# Antibody loop edits against a cupin barrel protein

An aspartate, the second of two in a row on an exposed loop, marked the site on the target, a Cupin 2 conserved barrel domain-containing protein from Actinomycetes. The site also took in a helix and strands bearing isoleucines and charged residues. The binder was an antibody Fv, numbered sequentially along each chain; its residues are labelled heavy or light.

Target sequence: MDKKSLTAAARQQLKLAASATSGRSSQTLYGGHTHSLRQTLIALTAGQSLAEHETHGEATLQVLTGTLILICGTNEWKGSPGDLLVIPSARHSVKAIDDAVFLLTVAK

Starting Fv: VH: QVQLVQSGAEVKKPGASVKVSCKAFGYTFTLSYMHWVRQAPGQGLEWVGWINLGNGQTNYAQKFQGRVTMTRDTSISTAYMELSRLRSDDTAVYYCARRAFGRNYLDIWGQGTMVTVSS VL: DIQMTQSPSSVSASVGDRVTIACRASESIAYALNWYQQRPGKAPQLLIYAADKLPSGVPSRFSGSGSGTDFTLTINSLQPEDFATYYCQQTFGNSHTFGGGTKLEIK

Here is the predicted structure of the unmutated complex.
């Protein structure tokens, strides 16, 4: 039985992001070739972005700390702690308004 | 108890350099960014740049690129801004300001350092 | 750099009045907009962050709104200590540019 504290992991990922030249960090918490589900914890320091990409399959973004914007074309969705954003199938990017951590869930 | 204390006023001639210091008290210096913002007499605020106090990475406004250098000395919790090839229009109050932990705004400001550039 | 335009450049008002100050960005900055208050001879102080969020200790008579390119600071029921200069600041772009300021004067 595996147990992970999202609160502790989020604090650690922000520390790693703050030290990284890119201002970003990530940690896959669940997944692998034998799993349909992948969950990745991603931290962005304020002002940093994840590059635009597409998600194959269903995906959600759960905001754990901070404020972020999910961007798809000309549309923007604000995310605050406790929000769940359903990720569109189109190309999208994420930008941190302040230091932010979110859990990305993808079902293949 | 959290505060930023800046070095005293400076008078410089055109072509010289100035180095302003900003000493931090009451918080963990390396966990934050330090911004520098200037204000010419009777004018608005102008963003100069920031330094990541943990890793030394900097980001300067384009207007100051090539003339400004931001550094820090973590052993004495002090940030520095050096501006070279001074001109009369560099006359301003220069503020240091801390970025709030986990946010993208400036929550603690120094008292300001007046830099006067005159021939 | 993203340019920030504030209007009006100055406004005269009386204690108890409601005042609205506008800030416009040259391109979308989403919600990455702060408001600062500067009293004469003092360093600026944060009033609003992320367009509409009020930090602890800031009176509730201050509110912010807007997104994208158009933003508003509203001060309800002006108090004597509110006569100051107000600046918006965007933090979306690489440079964190300020607006030109709005001076709020007593009538």
């Amino acid at each position: 039985m595996d147990k992970k504290s999202l609160t502790a992991a989020a604090r650690q990922q922000l520390k790693l992001a703050a030290s990284a030249t890119s201002g970003r960090s990530s940690q896959t918490l669940y997944g692998g070739h034998t799993h349909s589900l992948r969950q990745t914890l991603i931290a962005l320091t304020a002002g940093q972005s994840l590059a635009e990409h597409e998600t194959h399959g269903e995906a959600t973004l759960q905001v754990l700390t901070g404020t972020l914007i999910l961007i798809c074309g000309t549309n923007e969705w604000k995310g605050s702690p406790g929000d769940l954003l359903v990720i569109p199938s189109a190309r999208h990017s994420v930008k941190a308004i302040d230091d932010a951590v979110f859990l990305l869930t993808v079902a293949k | 108890q959290v505060q930023l204390v800046q070095s005293g006023a400076e008078v410089k001639k055109p072509g010289a350099s100035v180095k302003v210091s900003c000493k931090a008290f009451g918080y963990t210096f390396t966990l934050s960014y330090m911004h520098w913002v200037r204000q010419a007499p009777g004018q608005g605020l102008e963003w100069v740049g920031w330094i990541n106090l943990g890793n030394g990475q900097t980001n300067y406004a384009q207007k100051f690129q090539g003339r400004v250098t931001m550094t820090r000395d973590t052993s004495i919790s002090t940030a520095y801004m050096e501006l070279s090839r001074l001109r009369s229009d560099d006359t301003a109050v220069y503020y240091c300001a801390r970025r709030a932990f986990g946010r993208n705004y400036l929550d603690i400001w120094g008292q300001g350092t007046m830099v006067t550039v005159s021939s | 750099d993203i340019q920030m335009t504030q209007s009006p450049s100055s406004v005269s008002a009386s204690v108890g009045d409601r005042v609205t100050i506008a800030c416009r960005a040259s391109e979308s900055i989403a919600y990455a907009l702060n408001w600062y208050q500067q009293r004469p001879g003092k360093a600026p102080q944060l009033l609003i962050y992320a367009a509409d969020k009020l930090p602890s200790g800031v009176p509730s008579r201050f509110s912010g709104s807007g997104s994208g390119t158009d933003f508003t600071l509203t001060i309800n029921s002006l108090q004597p200590e509110d006569f100051a200069t107000y600046y918006c600041q965007q933090t979306f772009g690489n440079s964190h540019t300020f607006g030109g300021g709005t001076k709020l004067e007593i009538k």

All structures and effects described here were computed predictions, and none was tested experimentally. Each design was made from, and compared with, the best so far, called the reference.

## 1. Heavy 103 and light 30, 31 and 32

Heavy Arg103 to His, with light Ala30 to Leu, Tyr31 to His and Ala32 to Pro, was predicted to be unfavorable for binding. The arginine had formed a salt bridge with target Asp98, while the CDR-L1 residues lay against target Ile69, Lys78 and Ile97. No reliable complex emerged, and no single edit could be blamed.

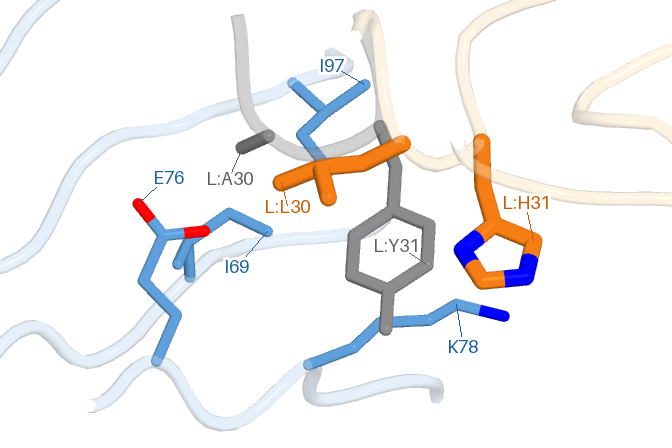
Light Tyr31 to His and Ala30 to Leu near target Ile69, Glu76, Lys78 and Ile97, with old side chains gray, new ones orange and target residues blue. Each close-up shows one of several predicted models, with close polar atoms joined by dashes; the description keeps to bonds found in a majority of the models.

## 2. Light 30

Light Ala30 to Ser made little difference to predicted complex formation. A nonpolar contact with target Ile69 gave way to a hydrogen bond with target Glu76, apparently an even trade. The reference stood.

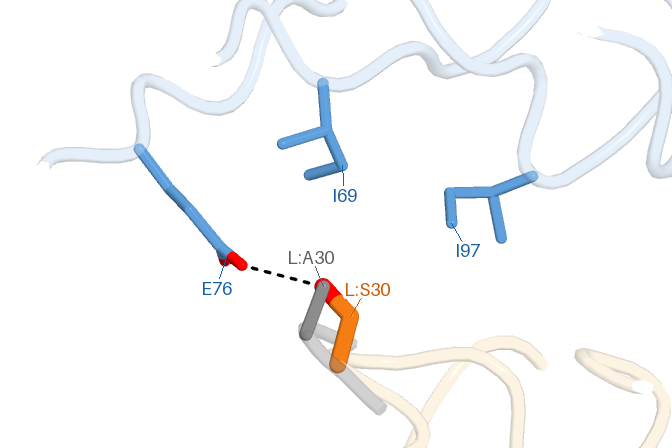
Light Ala30 to Ser beside target Ile69, Glu76 and Ile97.

## 3. Heavy 103

Heavy Arg103 to Ile was a predicted setback. A branched hydrocarbon could not replace the CDR-H3 salt bridge to target Asp98, and the Fv could no longer be placed with confidence.

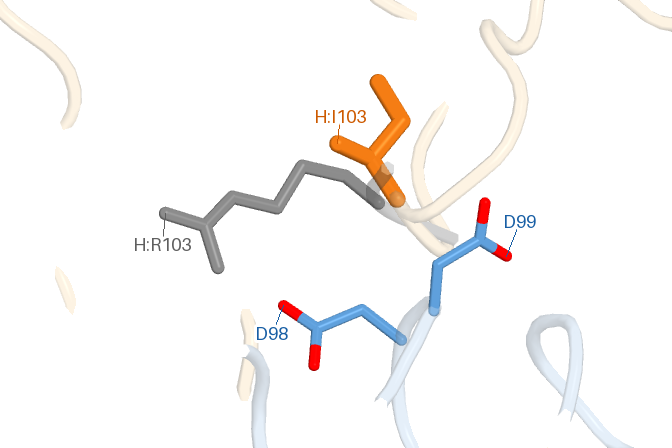
Heavy Arg103 to Ile, overlaid on the reference pose, near target Asp98 and Asp99.

## 4. Heavy 103

Heavy Arg103 to Gln was computed to be unfavorable for binding. Glutamine is polar but uncharged, and the docking was again uncertain, suggesting that polarity alone was insufficient opposite target Asp98 in the starting Fv.

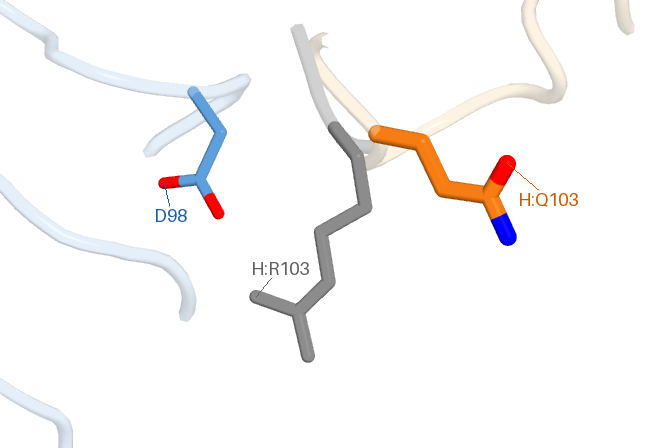
Heavy Arg103 to Gln near target Asp98.

## 5. Heavy 99 and 103 and light 30

Heavy Arg99 to Asn and Arg103 to Leu, with light Ala30 to Val, brought a loss in modelled complex formation. The partners of target Asp99 and Asp98 were both removed, and no dependable pose remained. Lost charge was a plausible cause, although the valine was not assessed separately.

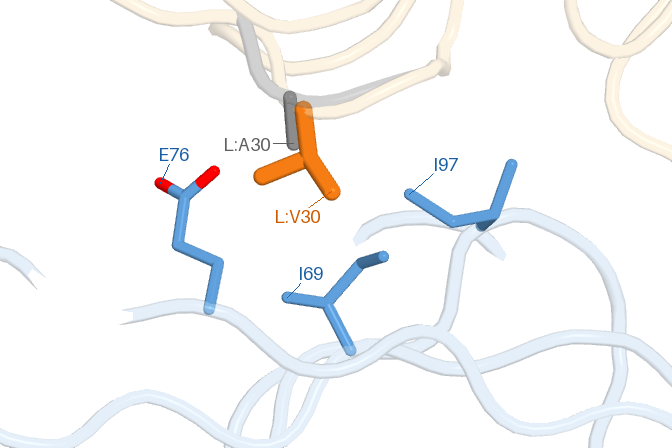
Light Ala30 to Val, overlaid on the reference pose, near target Ile69, Glu76 and Ile97.

## 6. Heavy 31 and 54 and light 30

Heavy Leu31 to Asp and Gly54 to Ile, with light Ala30 to Ser, gave a large predicted improvement and became the reference. In CDR-H2, isoleucine covered target Ala18 and Ser19, where glycine had made no lasting contact. Heavy 31 had no steady partner before or after, and light Ser30 bonded to target Glu76. Since the serine alone had been neutral, the new helix packing was a likely contributor, though it was not isolated.

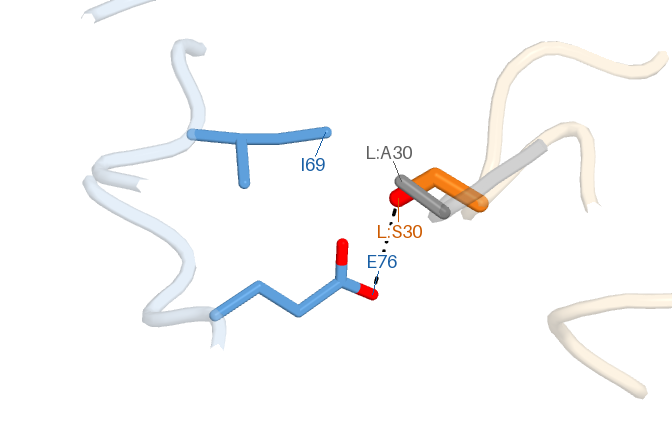
Light Ala30 to Ser beside target Ile69 and Glu76.

## 7. Light 30, 53 and 92

Light Ser30 to Val, Lys53 to Asp and Phe92 to Asp were together predicted to disfavor binding. Light Asp53 turned a like-charge approach to target Lys78 into a salt bridge, and light Asp92 paired with target Lys95. However, the aromatic packing on that lysine vanished, and valine exchanged the bond to target Glu76 for contact with Ile69. Exposed salt bridges may have repaid too little of their desolvation cost.

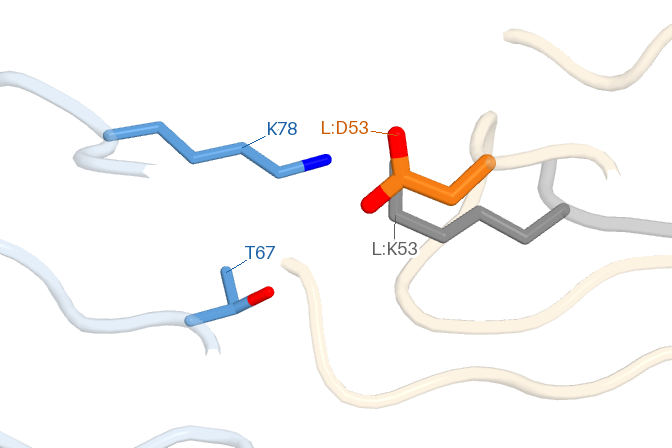
Light Lys53 to Asp near target Thr67 and Lys78.

## 8. Heavy 102

Heavy Gly102 to Arg left computed complex formation about the same and was not kept. The backbone hydrogen bond to target Asp99 survived, and the side chain rested on target Leu14 and Asp99. Heavy Asn104 lost its bond to the target Ile97 backbone, perhaps cancelling any benefit.

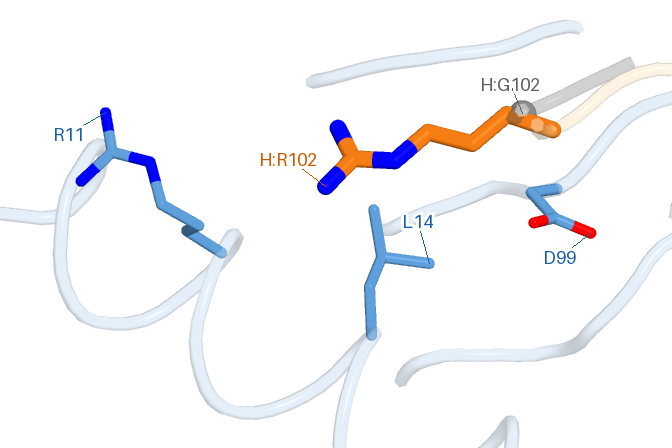
Heavy Gly102 to Arg near target Arg11, Leu14 and Asp99.

## 9. Light 92

Light Phe92 to Trp was a predicted improvement and was carried forward. This CDR-L3 residue kept its packing and backbone hydrogen bond with target Lys95, while the larger ring also reached target Ile71 and Ile97. Broader nonpolar burial probably outweighed the loss of the bond from heavy Asn104 to target Ile97.

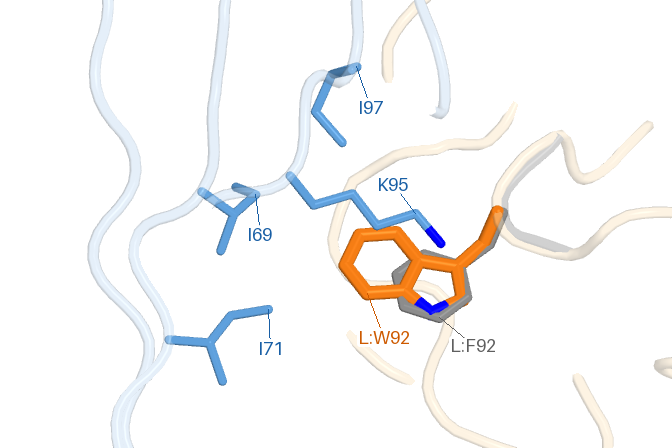
Light Phe92 to Trp among target Ile69, Ile71, Lys95 and Ile97.

## 10. Heavy 99

Heavy Arg99 to Asn was predicted to be strongly unfavorable for binding. The short, neutral amide could not sustain the salt bridge with target Asp99, and the complex had no convincing arrangement. This single edit suggested that the charge pair anchored CDR-H3.

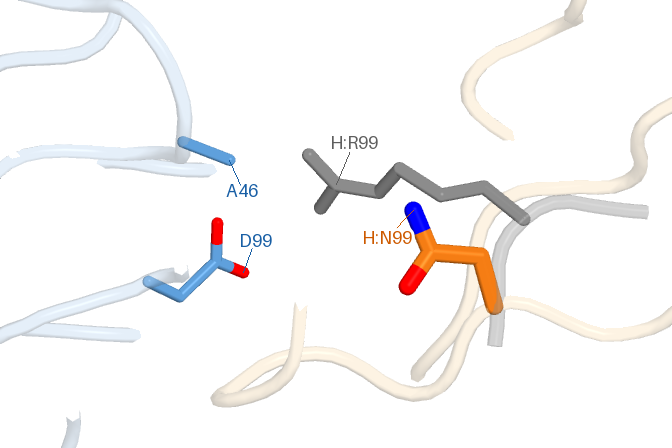
Heavy Arg99 to Asn near target Ala46 and Asp99.

## 11. Heavy 101

Heavy Phe101 to Leu produced a gain in modelled complex formation and entered the reference. Phenylalanine had lacked a stable contact, whereas leucine settled against target Leu14, Lys15 and Ala18, presumably fitting the helix better. Heavy Asn104 regained its bond to target Ile97. The gain came despite light Trp92 leaving target Ile71 and heavy Arg103 losing its salt bridge, so that bridge appeared dispensable here.

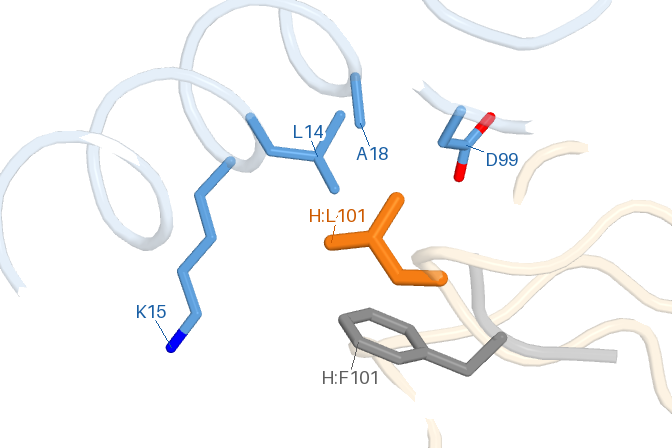
Heavy Phe101 to Leu near target Leu14, Lys15, Ala18 and Asp99.

## 12. Light 52

Light Asp52 to Glu was a neutral change in the predictions and was not retained. Aspartate had only grazed target Lys78 in the reference; the longer glutamate formed a salt bridge, and light Lys53 no longer sat near that like charge. These contacts did not explain the lack of benefit.

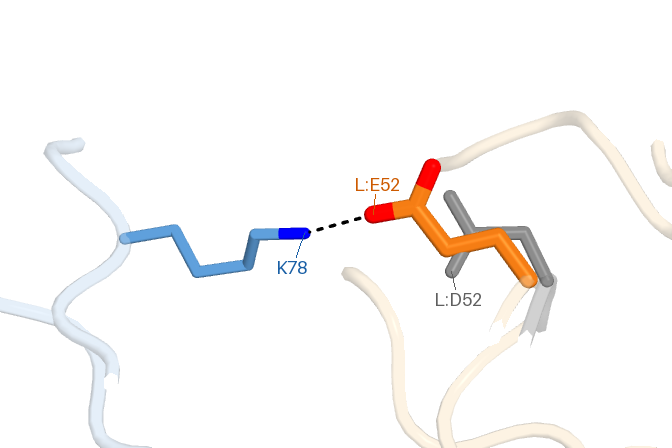
Light Asp52 to Glu beside target Lys78.

## 13. Heavy 105 and light 29, 52 and 94

Heavy Tyr105 to Ala, with light Ile29 to Val, Asp52 to Glu and Asn94 to Ser, was predicted to favor binding and became the reference. Only the glutamate, neutral on its own, steadily engaged the target, at Lys78. Heavy Gly102 and Asn104 gained backbone hydrogen bonds to target Asp99 and Asp98, while heavy Leu101 left target Leu14 and Lys15. The smaller side chains may have let the loops resettle, but no edit could be singled out.

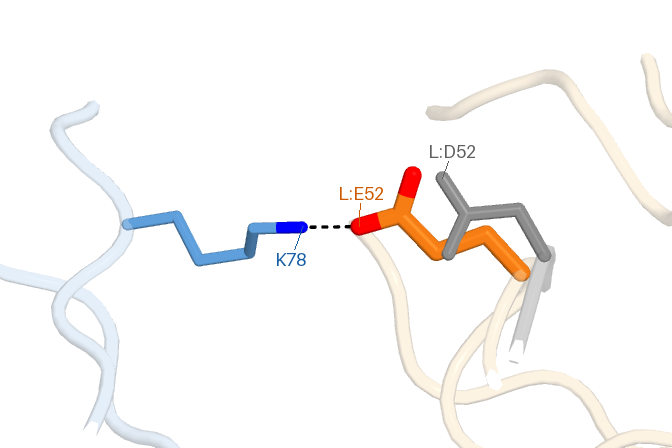
Light Asp52 to Glu opposite target Lys78.

## 14. Heavy 102

Heavy Gly102 to Tyr caused a loss in predicted complex formation. The ring lay on target Leu14 and Asp99, but heavy Leu101 lost target Ala18, and hydrogen bonds to target Asp99 and Ile97 were given up, although the backbone pairing with Asp99 held. Because arginine had been tolerated earlier, rigid bulk seemed a likelier problem than size alone.

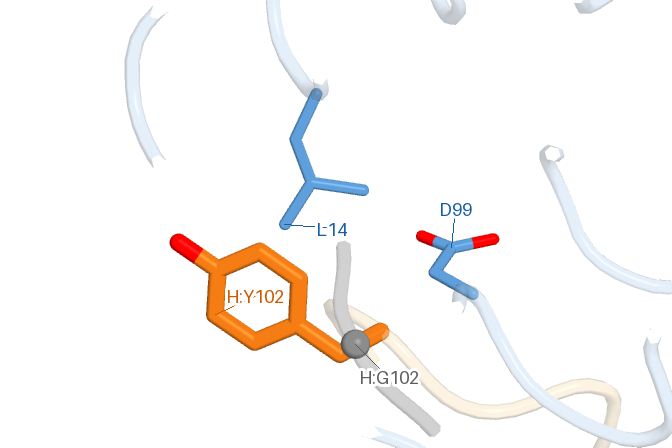
Heavy Gly102 to Tyr near target Leu14 and Asp99.

## 15. Heavy 57

Heavy Gln57 to Asn was computed to be a neutral change, and glutamine stayed. Both amides hydrogen-bonded to the backbone of target Thr21, so either length apparently served in CDR-H2.

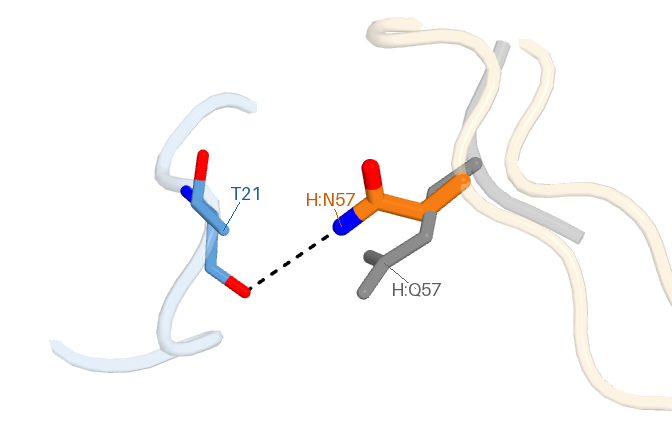
Heavy Gln57 to Asn beside target Thr21.

## 16. Light 55

Light Pro55 to His was neutral for predicted binding and was not adopted. Neither residue made a persistent target contact from this CDR-L2 position.

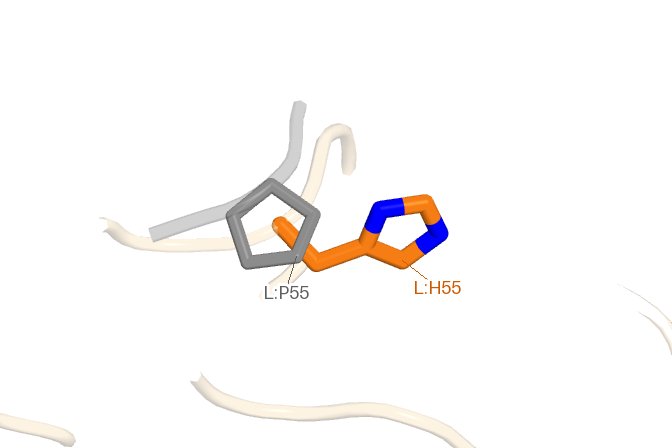
Light Pro55 to His, with no target residue near enough to draw.

## 17. Heavy 103 and light 32 and 92

Heavy Arg103 to Asn, with light Ala32 to Leu and Trp92 to Tyr, led to a large loss in modelled complex formation. Heavy 103 only brushed the target before and after. Light Leu32 spread from target Ile97 onto Gly47 and Lys95, while light Tyr92 lost target Ile97 and the hydrogen bond to Lys95. Heavy Ile54 and Leu101 both left target Ala18. Crowding may have shifted the Fv, but the edits were not separated.

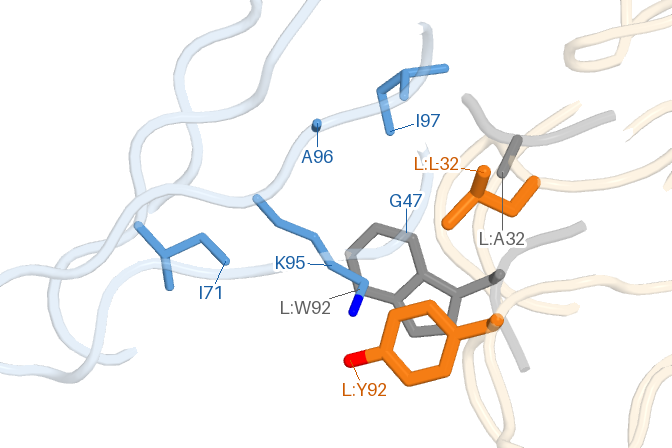
Light Ala32 to Leu and Trp92 to Tyr near target Gly47, Ile71, Lys95 and Ile97.

## 18. Heavy 31 and 101 and light 30 and 92

Heavy Asp31 to Leu and Leu101 to Phe, with light Ser30 to Ala and Trp92 to Phe, amounted to a major predicted setback. These reversions replaced residues touching target Lys15 (marginally), Ala18, Glu76, Lys95 and Ile97, and no trustworthy pose resulted. This agreed with designs 9 and 11, and retaining heavy Ile54 did not compensate.

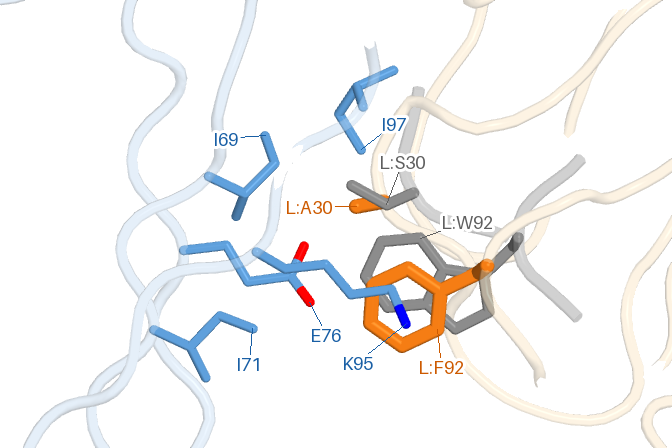
Light Trp92 to Phe and Ser30 to Ala near target Ile69, Ile71, Glu76, Lys95 and Ile97.

## What the predictions favored

Design 13 was the best overall, with far better predicted binding than the start and a confidently modelled interface.

Final Fv: VH: QVQLVQSGAEVKKPGASVKVSCKAFGYTFTDSYMHWVRQAPGQGLEWVGWINLINGQTNYAQKFQGRVTMTRDTSISTAYMELSRLRSDDTAVYYCARRALGRNALDIWGQGTMVTVSS VL: DIQMTQSPSSVSASVGDRVTIACRASESVSYALNWYQQRPGKAPQLLIYAAEKLPSGVPSRFSGSGSGTDFTLTINSLQPEDFATYYCQQTWGSSHTFGGGTKLEIK

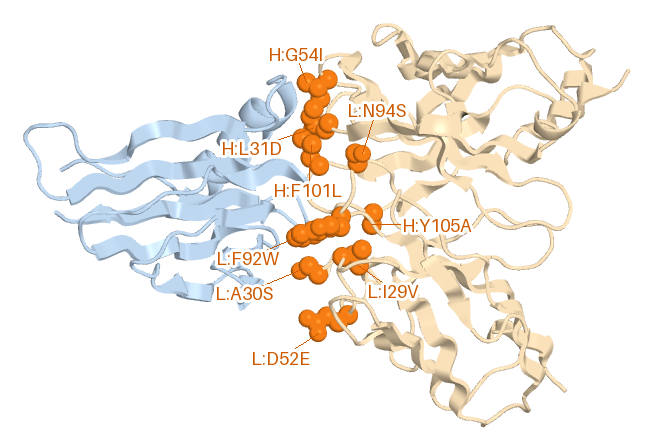
The whole final complex, with the target pale blue, the binder pale orange and side chains that differ from the start as orange spheres.

At the acidic loop, the predictions favored heavy Arg99 opposite target Asp99, supported by hydrogen bonds from heavy Gly102 and Asn104. Arginine remained the safest choice at heavy 103, even though its salt bridge did not persist. The helix around target Ala18 suited aliphatic side chains at heavy 101 and probably heavy 54, with CDR-H2 amides bonding to the nearby backbone.

On the strands, the predictions favored light Trp92 across target Lys95 and Ile97, alongside light Tyr31 and a small light Ala32. Light Ser30 and Glu52 supplied polar partners for target Glu76 and Lys78, though neither helped alone. The changes to avoid were removing either heavy-chain arginine at 99 or 103, placing aromatic rings at heavy 101 or 102 and, less certainly, enlarging light 32 or trading aromatic packing for exposed charge pairs.